Tuning an antibody Fv against the BAZ1A bromodomain

The target is the bromodomain of human BAZ1A (UniProt Q9NRL2), a chromatin remodeling subunit. The site consists mostly of loops and adjoining helices, with aromatic side chains among charged ones.

Target sequence: GGVHELSAFEQLVVELVRHDDSWPFLKLVSKIQVPDYYDIIKKPIALNIIREKVNKCEYKLASEFIDDIELMFSNCFEYNPRNTSEAKAGTRLQAFFHIQAQKL

Starting Fv: VH: QVQLVESGGGVVQPGRSLRLSCAASGFTFSSYAMHWVRQAPGKGLEWVAVISYEGSDKYSVDSVKGRFTISRDNSKNTLFLQMNSLRAEDTAVYYCARIPYYSLGTYFDPWGQGTTVTVSS VL: QSVLTQPPSVSAAPGQKVTISCSGSSSNIGNEYVSWYQQLPGTAPKLLIYENNKRPSGIPDRFSGSKSGTSTTLGITGLQTGDEADYYCATWDDSLSGYVFGGGTKLTVL

This is the structural model for those sequences.
Amino acid sequence: GGVHELSAFEQLVVELVRHDDSWPFLKLVSKIQVPDYYDIIKKPIALNIIREKVNKCEYKLASEFIDDIELMFSNCFEYNPRNTSEAKAGTRLQAFFHIQAQKL
Amino acid sequence: QVQLVESGGGVVQPGRSLRLSCAASGFTFSSYAMHWVRQAPGKGLEWVAVISYEGSDKYSVDSVKGRFTISRDNSKNTLFLQMNSLRAEDTAVYYCARIPYYSLGTYFDPWGQGTTVTVSS
Amino acid sequence: QSVLTQPPSVSAAPGQKVTISCSGSSSNIGNEYVSWYQQLPGTAPKLLIYENNKRPSGIPDRFSGSKSGTSTTLGITGLQTGDEADYYCATWDDSLSGYVFGGGTKLTVL
């Protein structure tokens, strides 16, 4: 339910942010830093935005929260080839997320 | 071998214009965002501008915005910097530089050898 | 004053070790990859270290990089006279929405 479920989302987001492989996902990619990013990625999302949505109680279902986190990883794999440091970090963090998400 | 060669520098009076060129070879130029970085005499490095792979997105630092325009011609493997309304503080060596493909904008490799712009009366 | 702070100079004898520090903030070094550049006298900068601690092909392992919190360090062991150069740290700064360089450190090998 309400307060318990929101606390669980917050706890999971905190664990993702603390993970060593979170660095590509902490904030939205800058258009100035990576000018072509938003030509390819049309639904951008990052951990800081997901955390803000949790804090504002914008997730009504656990599936909505999970969908945003999976979108974050999907964007990473769409933009970055699998042999890049970014994609490898995404693979490891996604595996960690799947383990932690079992607690929901 | 990957090379970037700048040209078009010179000595000009304040208020005048120059157009810098950077000829690229040894890599697929159209796959890379390209940058200009400058270095005033005896000073450090300052990032100036970036242009996307296809040339559709351009950004420059506030100190040159409205005066400098970055552009590219992918058919000629050439990067440009059009510098209008030049000021004394624009005096510097101008380098073109590449950010490697899929690096998420984290480092420059390679750099050109630079072309010198001197703005003085 | 530079957003990234480096000592203006360091020196040591051939064969010795030096470190060059670079201090920033959470808007840059704290949350972004750091790169280091070597600028030999009269030449263009050359990439020395990327992604905090990685060396491109052709850079010997006596050059090393590390990062802790909002600071980064370039290490050079077995100093050679050819290492005499200016060294710059660099990173993206999210609050300025731009690339920032340290003020540079001149290495003298005596």

All structures and binding changes here are computed predictions, not measurements. Numbering runs sequentially along each chain. Binder residues carry VH or VL, and unprefixed residues belong to the target. Each mutant is compared with the working design, meaning the best so far.

VH I99→Q with VH L104→R, both in CDR-H3, is predicted to strongly disfavor binding. The leucine rests against E86 and makes a backbone hydrogen bond to Q33, while the isoleucine has no stable contact. The mutant cannot be placed reliably, so contacts offer no explanation.

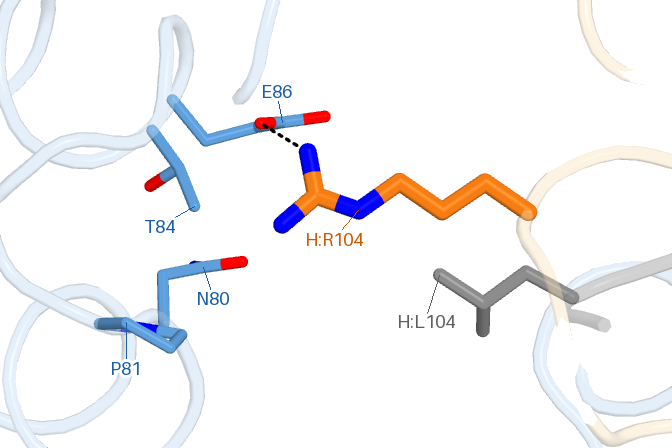
VH L104→R near N80, P81, T84 and E86, with the old binder overlaid on the new pose (old side chain gray, new orange, target blue). Each close-up shows one of several predicted models, with close polar atoms joined by dashes; the text goes by what most predictions agree on, which may be fewer bonds.

For VH L104→M alone, the predicted effect is favorable. Methionine gives up the Q33 bond but keeps E86 and reaches V29, Y37 and Y79. Its longer, flexible side chain probably suits this hydrophobic patch, and it enters the working design.

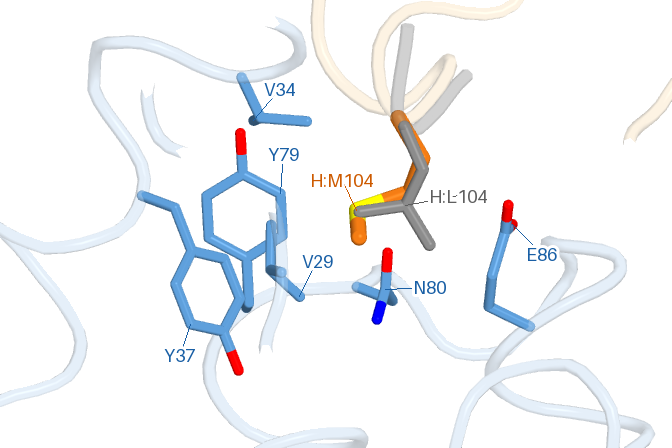
VH L104→M among V29, Y37, Y79 and E86.

Predicted binding with VH M104→R and VL Y33→W holds. Arginine trades the hydrophobic patch for P24 and a backbone hydrogen bond with E86. In CDR-L1, tryptophan keeps W23 and adds S85 and E86. Gains and losses may cancel, and neither substitution is kept.

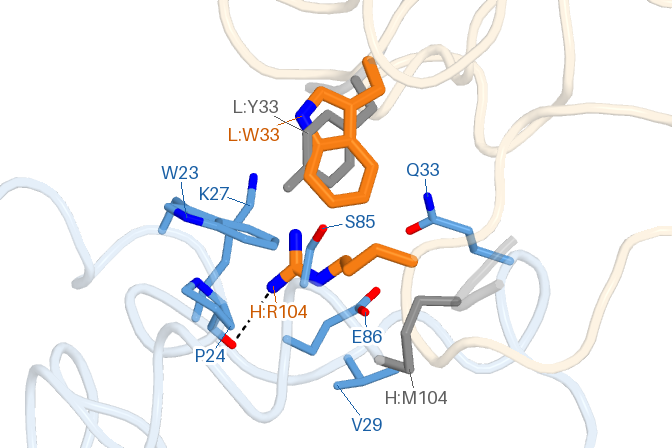
VH M104→R and VL Y33→W near W23, P24, S85 and E86.

Consider VL Y33→A. Predicted affinity is probably lowered. Alanine loses the ring's contact with W23, and VL K54 loses its hydrogen bond to S85. New contacts from VH Y53 and VH Y101 seem not to compensate, so tyrosine stays.

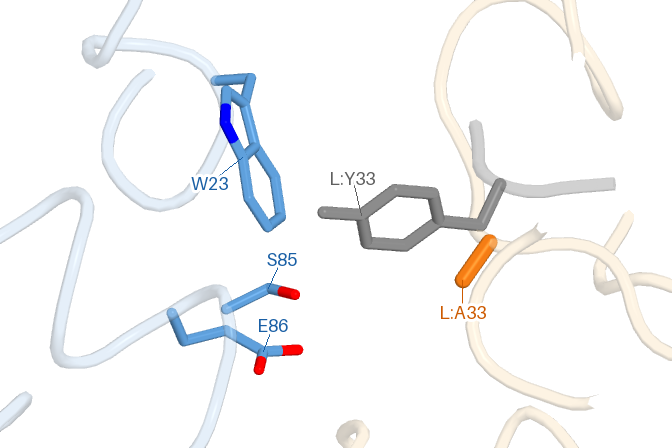
VL Y33→A beside W23, S85 and E86.

VH I99→K with VH M104→R strongly disfavors modelled binding. The pair removes the well-packed methionine and adds positive charge to CDR-H3, but without a trustworthy pose the cause remains open.

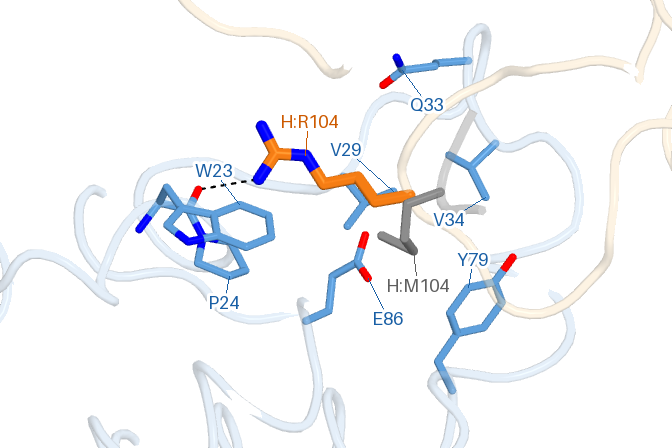
VH M104→R near W23, V29, Y79 and E86.

For VH M104→R with VL D94→E, the computed call is unfavorable. Arginine bonds to the W23 and P24 backbones but sits near positively charged K27. In CDR-L3, glutamate still touches K27 but lacks the aspartate's salt bridge. Poorer charge balance there may contribute.

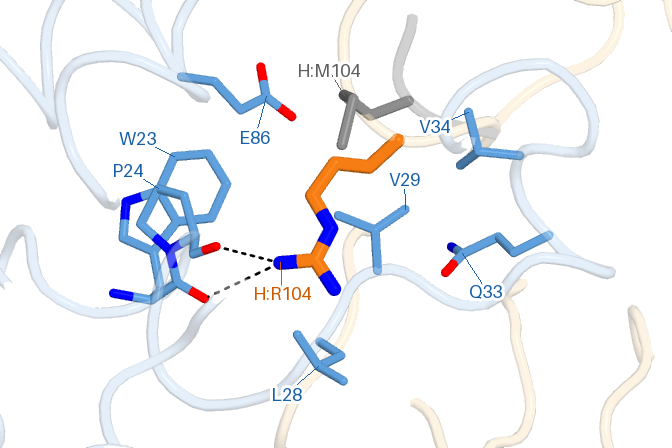
VH M104→R near W23, P24, Q33 and E86.

Predicted binding with VH Y102→F and VH M104→R worsens. Either ring lies against P81, while arginine exchanges methionine's packing for V34 and backbone hydrogen bonds with Q33 and E86. The lost packing may matter, though the missing hydroxyl cannot be ruled out.

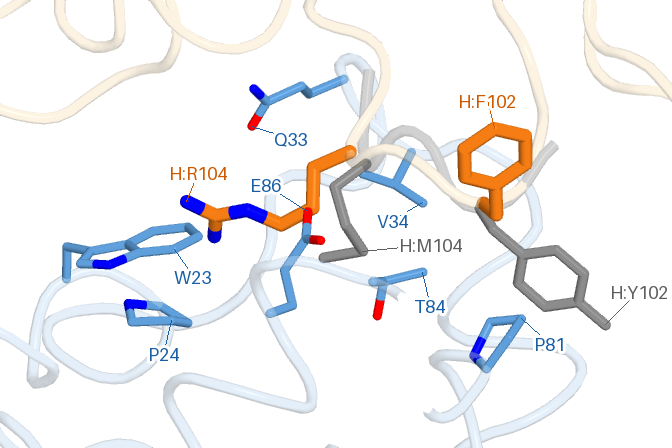
VH Y102→F and VH M104→R near Q33, V34, P81 and E86.

Consider VH M104→R, VL Y33→F and VL G98→A. Expected affinity is raised, and all three carry forward. Arginine lies along V29 and V34, with a backbone bond to E86. Phenylalanine keeps W23, and VL 98 has no stable contact before or after. Arginine's value apparently depends on its surroundings, but no substitution can be credited alone.

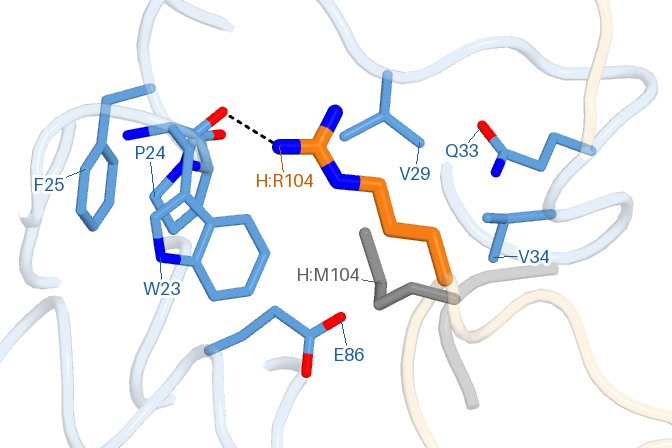
VH M104→R near V29, V34 and E86.

Combining VH I99→Y, VL F33→Y and VL A98→G is predicted to strongly disfavor binding. VH Y99 gains a hydrogen bond to the Q33 backbone and the W23 contact survives, so contacts do not explain the drop. Altered packing within the Fv is one possibility.

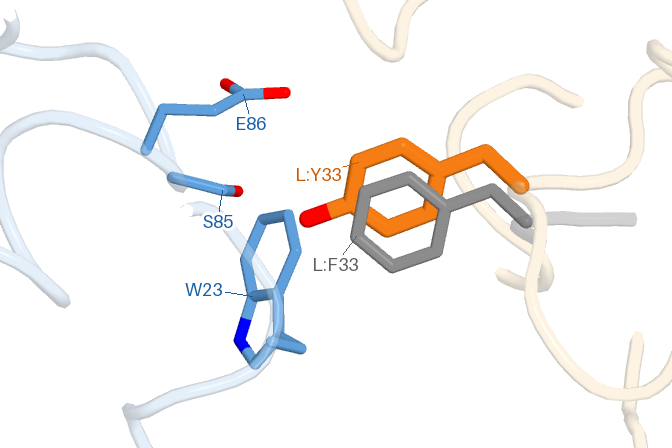
VL F33→Y beside W23, S85 and E86.

For VH S56→K with VH Y101→S, the prediction is slightly favorable, and both are kept. In CDR-H2, a serine that only grazes D39 becomes a lysine that forms a salt bridge with it. Neither residue at VH 101 shows a stable contact here, making the charge pair a plausible but unproven reason.

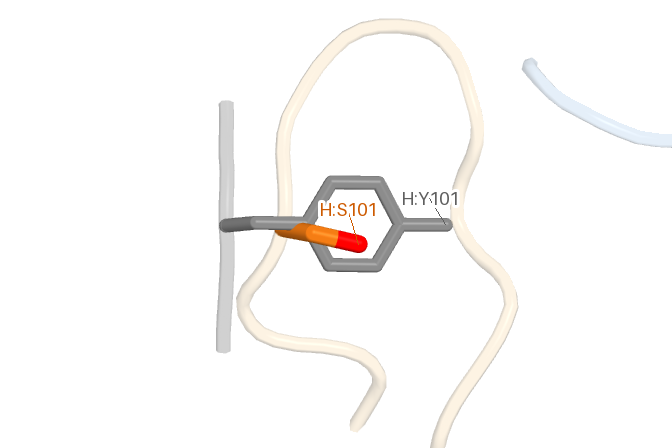
VH Y101→S, with no target residue close enough to draw.

Modelled binding with VH I99→K and VL S97→D improves slightly, and both join the working design. Lysine just brushes Q33, while aspartate turns a glancing I32 contact into packing. Elsewhere, VH Y102 gains T84 and VH R104 gains W23. VH K99 and VH R104 fared badly together earlier, so the background seems to matter.

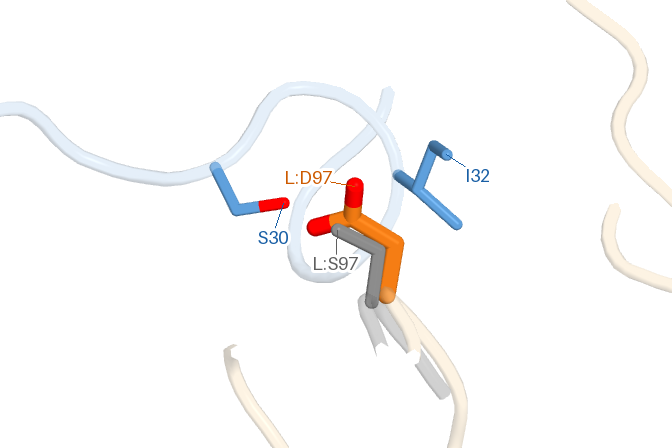
VL S97→D beside S30 and I32.

Consider VH E54→S, VH K99→T and VH G105→A. Predicted affinity is essentially unchanged, and none is adopted. All three positions touch the target marginally at most. A new contact with K31 may offset packing lost at P35, Y79 and T84.

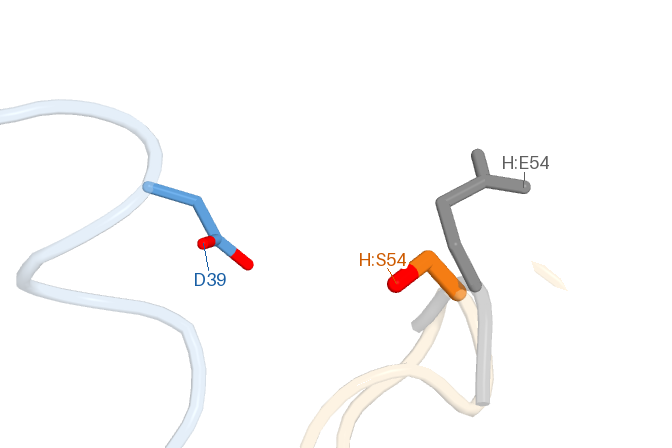
VH E54→S beside D39.

VH S31→R with VH S101→Y disfavors predicted binding. VH 31, in CDR-H1, makes no lasting contact either way. Tyrosine retains the backbone bond to Y79 that serine now makes and adds I40. However, VH A33 loses P35 and VH R104 loses its bond to W23, suggesting an unhelpful shift in pose.

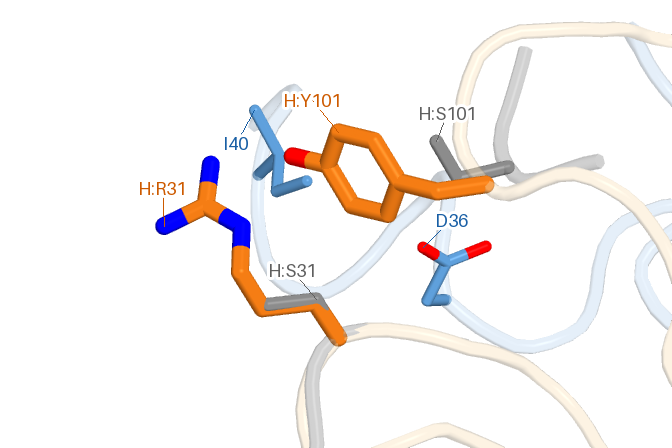
VH S101→Y and VH S31→R, shown with D36 and I40.

For VH H35→Y, VH E54→S and VH G105→A, the computed call is strongly unfavorable. Serine gains a hydrogen bond to D39 and tyrosine skims Q33, but VH A33 and VH V50 both come off P35. Since the latter two substitutions also appear in a neutral mutant, suspicion falls on the bulkier ring at VH 35.

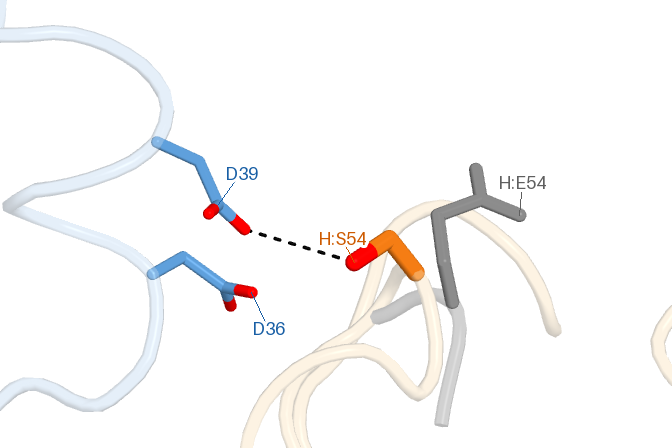
VH E54→S near D36 and D39.

Predicted binding with VH E54→S, VH G105→A and VL N52→T probably worsens. None of these positions engages firmly before or after. Any cost looks indirect: VH R104 leaves W23, VH A33 leaves P35, and VH D57 approaches the similarly charged D36.

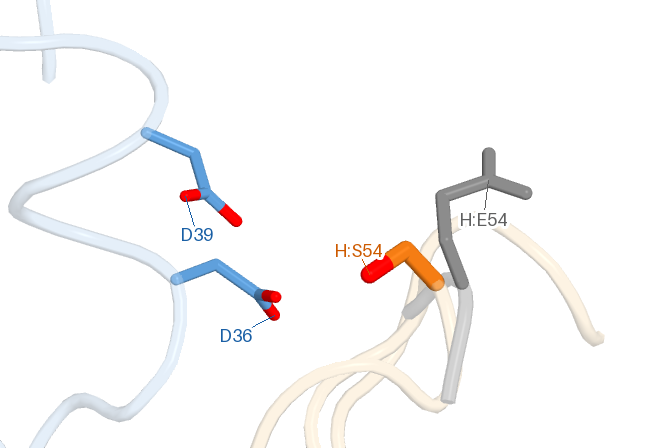
VH E54→S alongside D36 and D39.

Consider VH K56→S, VH S101→Y and VL E51→Y. Expected affinity is sharply lowered. The D39 salt bridge disappears, and VH 101 trades its Y79 backbone bond for contact with P81. In CDR-L2, tyrosine reaches W23 and E86 but gives up glutamate's hydrogen bond to S85. The added rings apparently cannot replace those polar links.

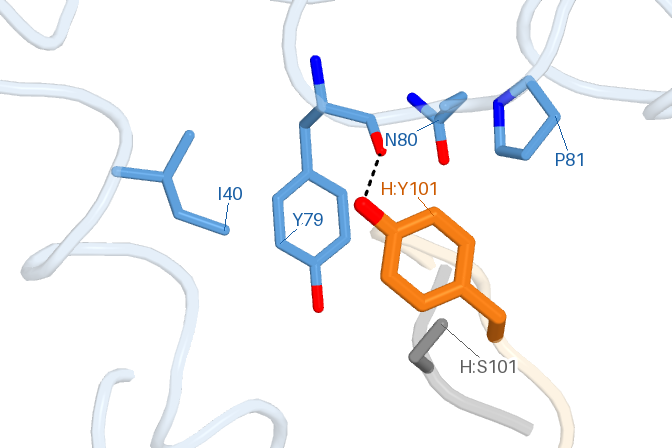
VH S101→Y near I40, Y79, N80 and P81.

Together, VH E54→S, VH S103→R, VH R104→S, VH G105→A and VL E32→N slightly favor predicted binding, and all carry forward. Arginine, now at VH 103, bonds to the W23 and P24 backbones, while VH S104 touches W23 and hydrogen bonds to E86. VH S101 gains bonds to D36 and Y79. These may outweigh losing VH S103's hold on Y37, Y79 and N80 and VL E32's salt bridge with K27.

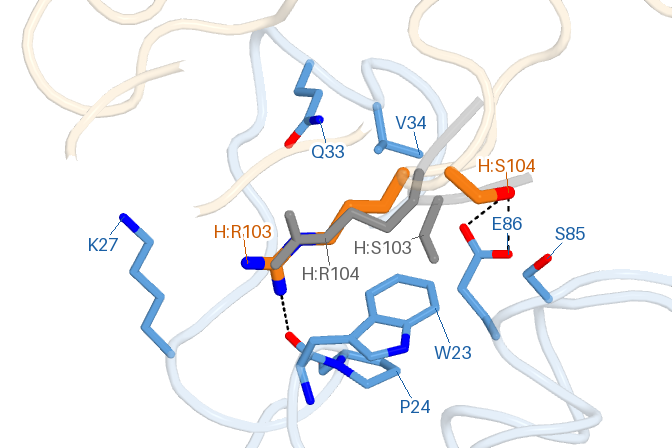
VH S103→R and VH R104→S near W23, P24, Q33 and E86.

For VH R103→S, VH S104→R, VH Y107→W, VL N32→H and VL S35→A, the prediction is slightly favorable, and all are kept. Serine regains Y37, Y79 and N80. Arginine lies against W23, P24, V29 and E86 and bonds to the P24 and K27 backbones, whose carbonyls suit its hydrogen bond donors. VL H32 only grazes K27 and Q33, and VH W107 and VL A35 lack stable contacts, so any contribution from them is probably indirect.

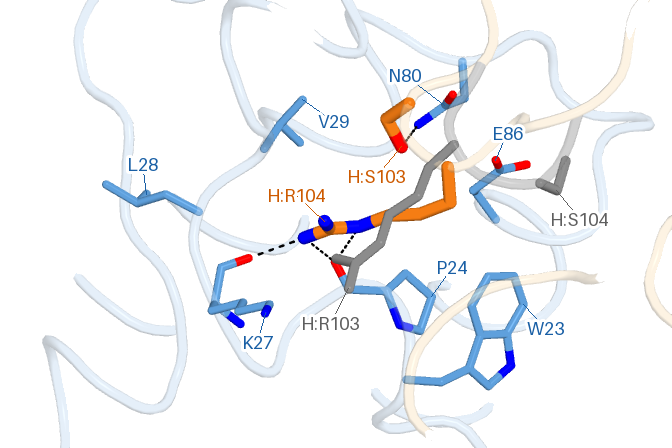
VH R103→S and VH S104→R near W23, P24, K27, N80 and E86.

That mutant is the best overall, with a confidently modelled interface and far better predicted binding than the start.

Final Fv: VH: QVQLVESGGGVVQPGRSLRLSCAASGFTFSSYAMHWVRQAPGKGLEWVAVISYSGKDKYSVDSVKGRFTISRDNSKNTLFLQMNSLRAEDTAVYYCARKPSYSRATWFDPWGQGTTVTVSS VL: QSVLTQPPSVSAAPGQKVTISCSGSSSNIGNHFVAWYQQLPGTAPKLLIYENNKRPSGIPDRFSGSKSGTSTTLGITGLQTGDEADYYCATWDDSLDAYVFGGGTKLTVL

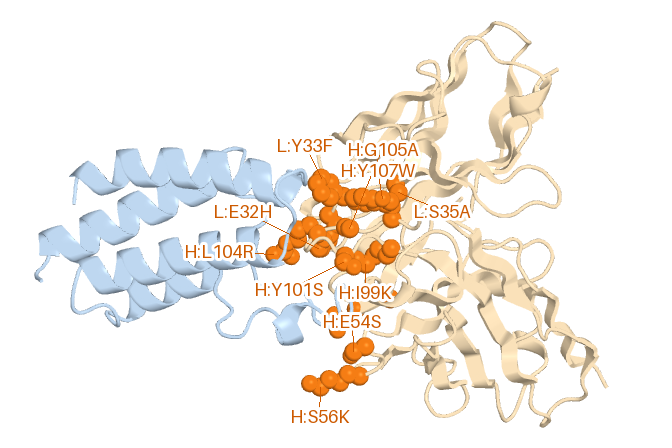
The whole final complex, target pale blue and binder pale orange, with side chains that differ from the start as orange spheres.

The predictions favor an interface centered on CDR-H3: a ring at VH 102 against P81, serine at VH 103 bonding to N80, and a long, flexible side chain at VH 104 reaching V29 and E86. Methionine helps there on its own, whereas arginine depends on context and can also sit at VH 103. Around this core, they favor aromatics at VL 33 for W23 and at VL 92 and VH 59 for I32, aspartates at VL 94 and VH 57 facing K27 and K31, and hydrogen bonding groups at VL 51 and VL 54 for S85.

Removing the VL 33 ring is probably best avoided. Tyrosines introduced at VH 35, VH 99, VH 101 or VL 51 all accompany poorer predicted binding, although none is tested alone. An added contact is worth weighing against any it displaces, particularly at W23 and P35.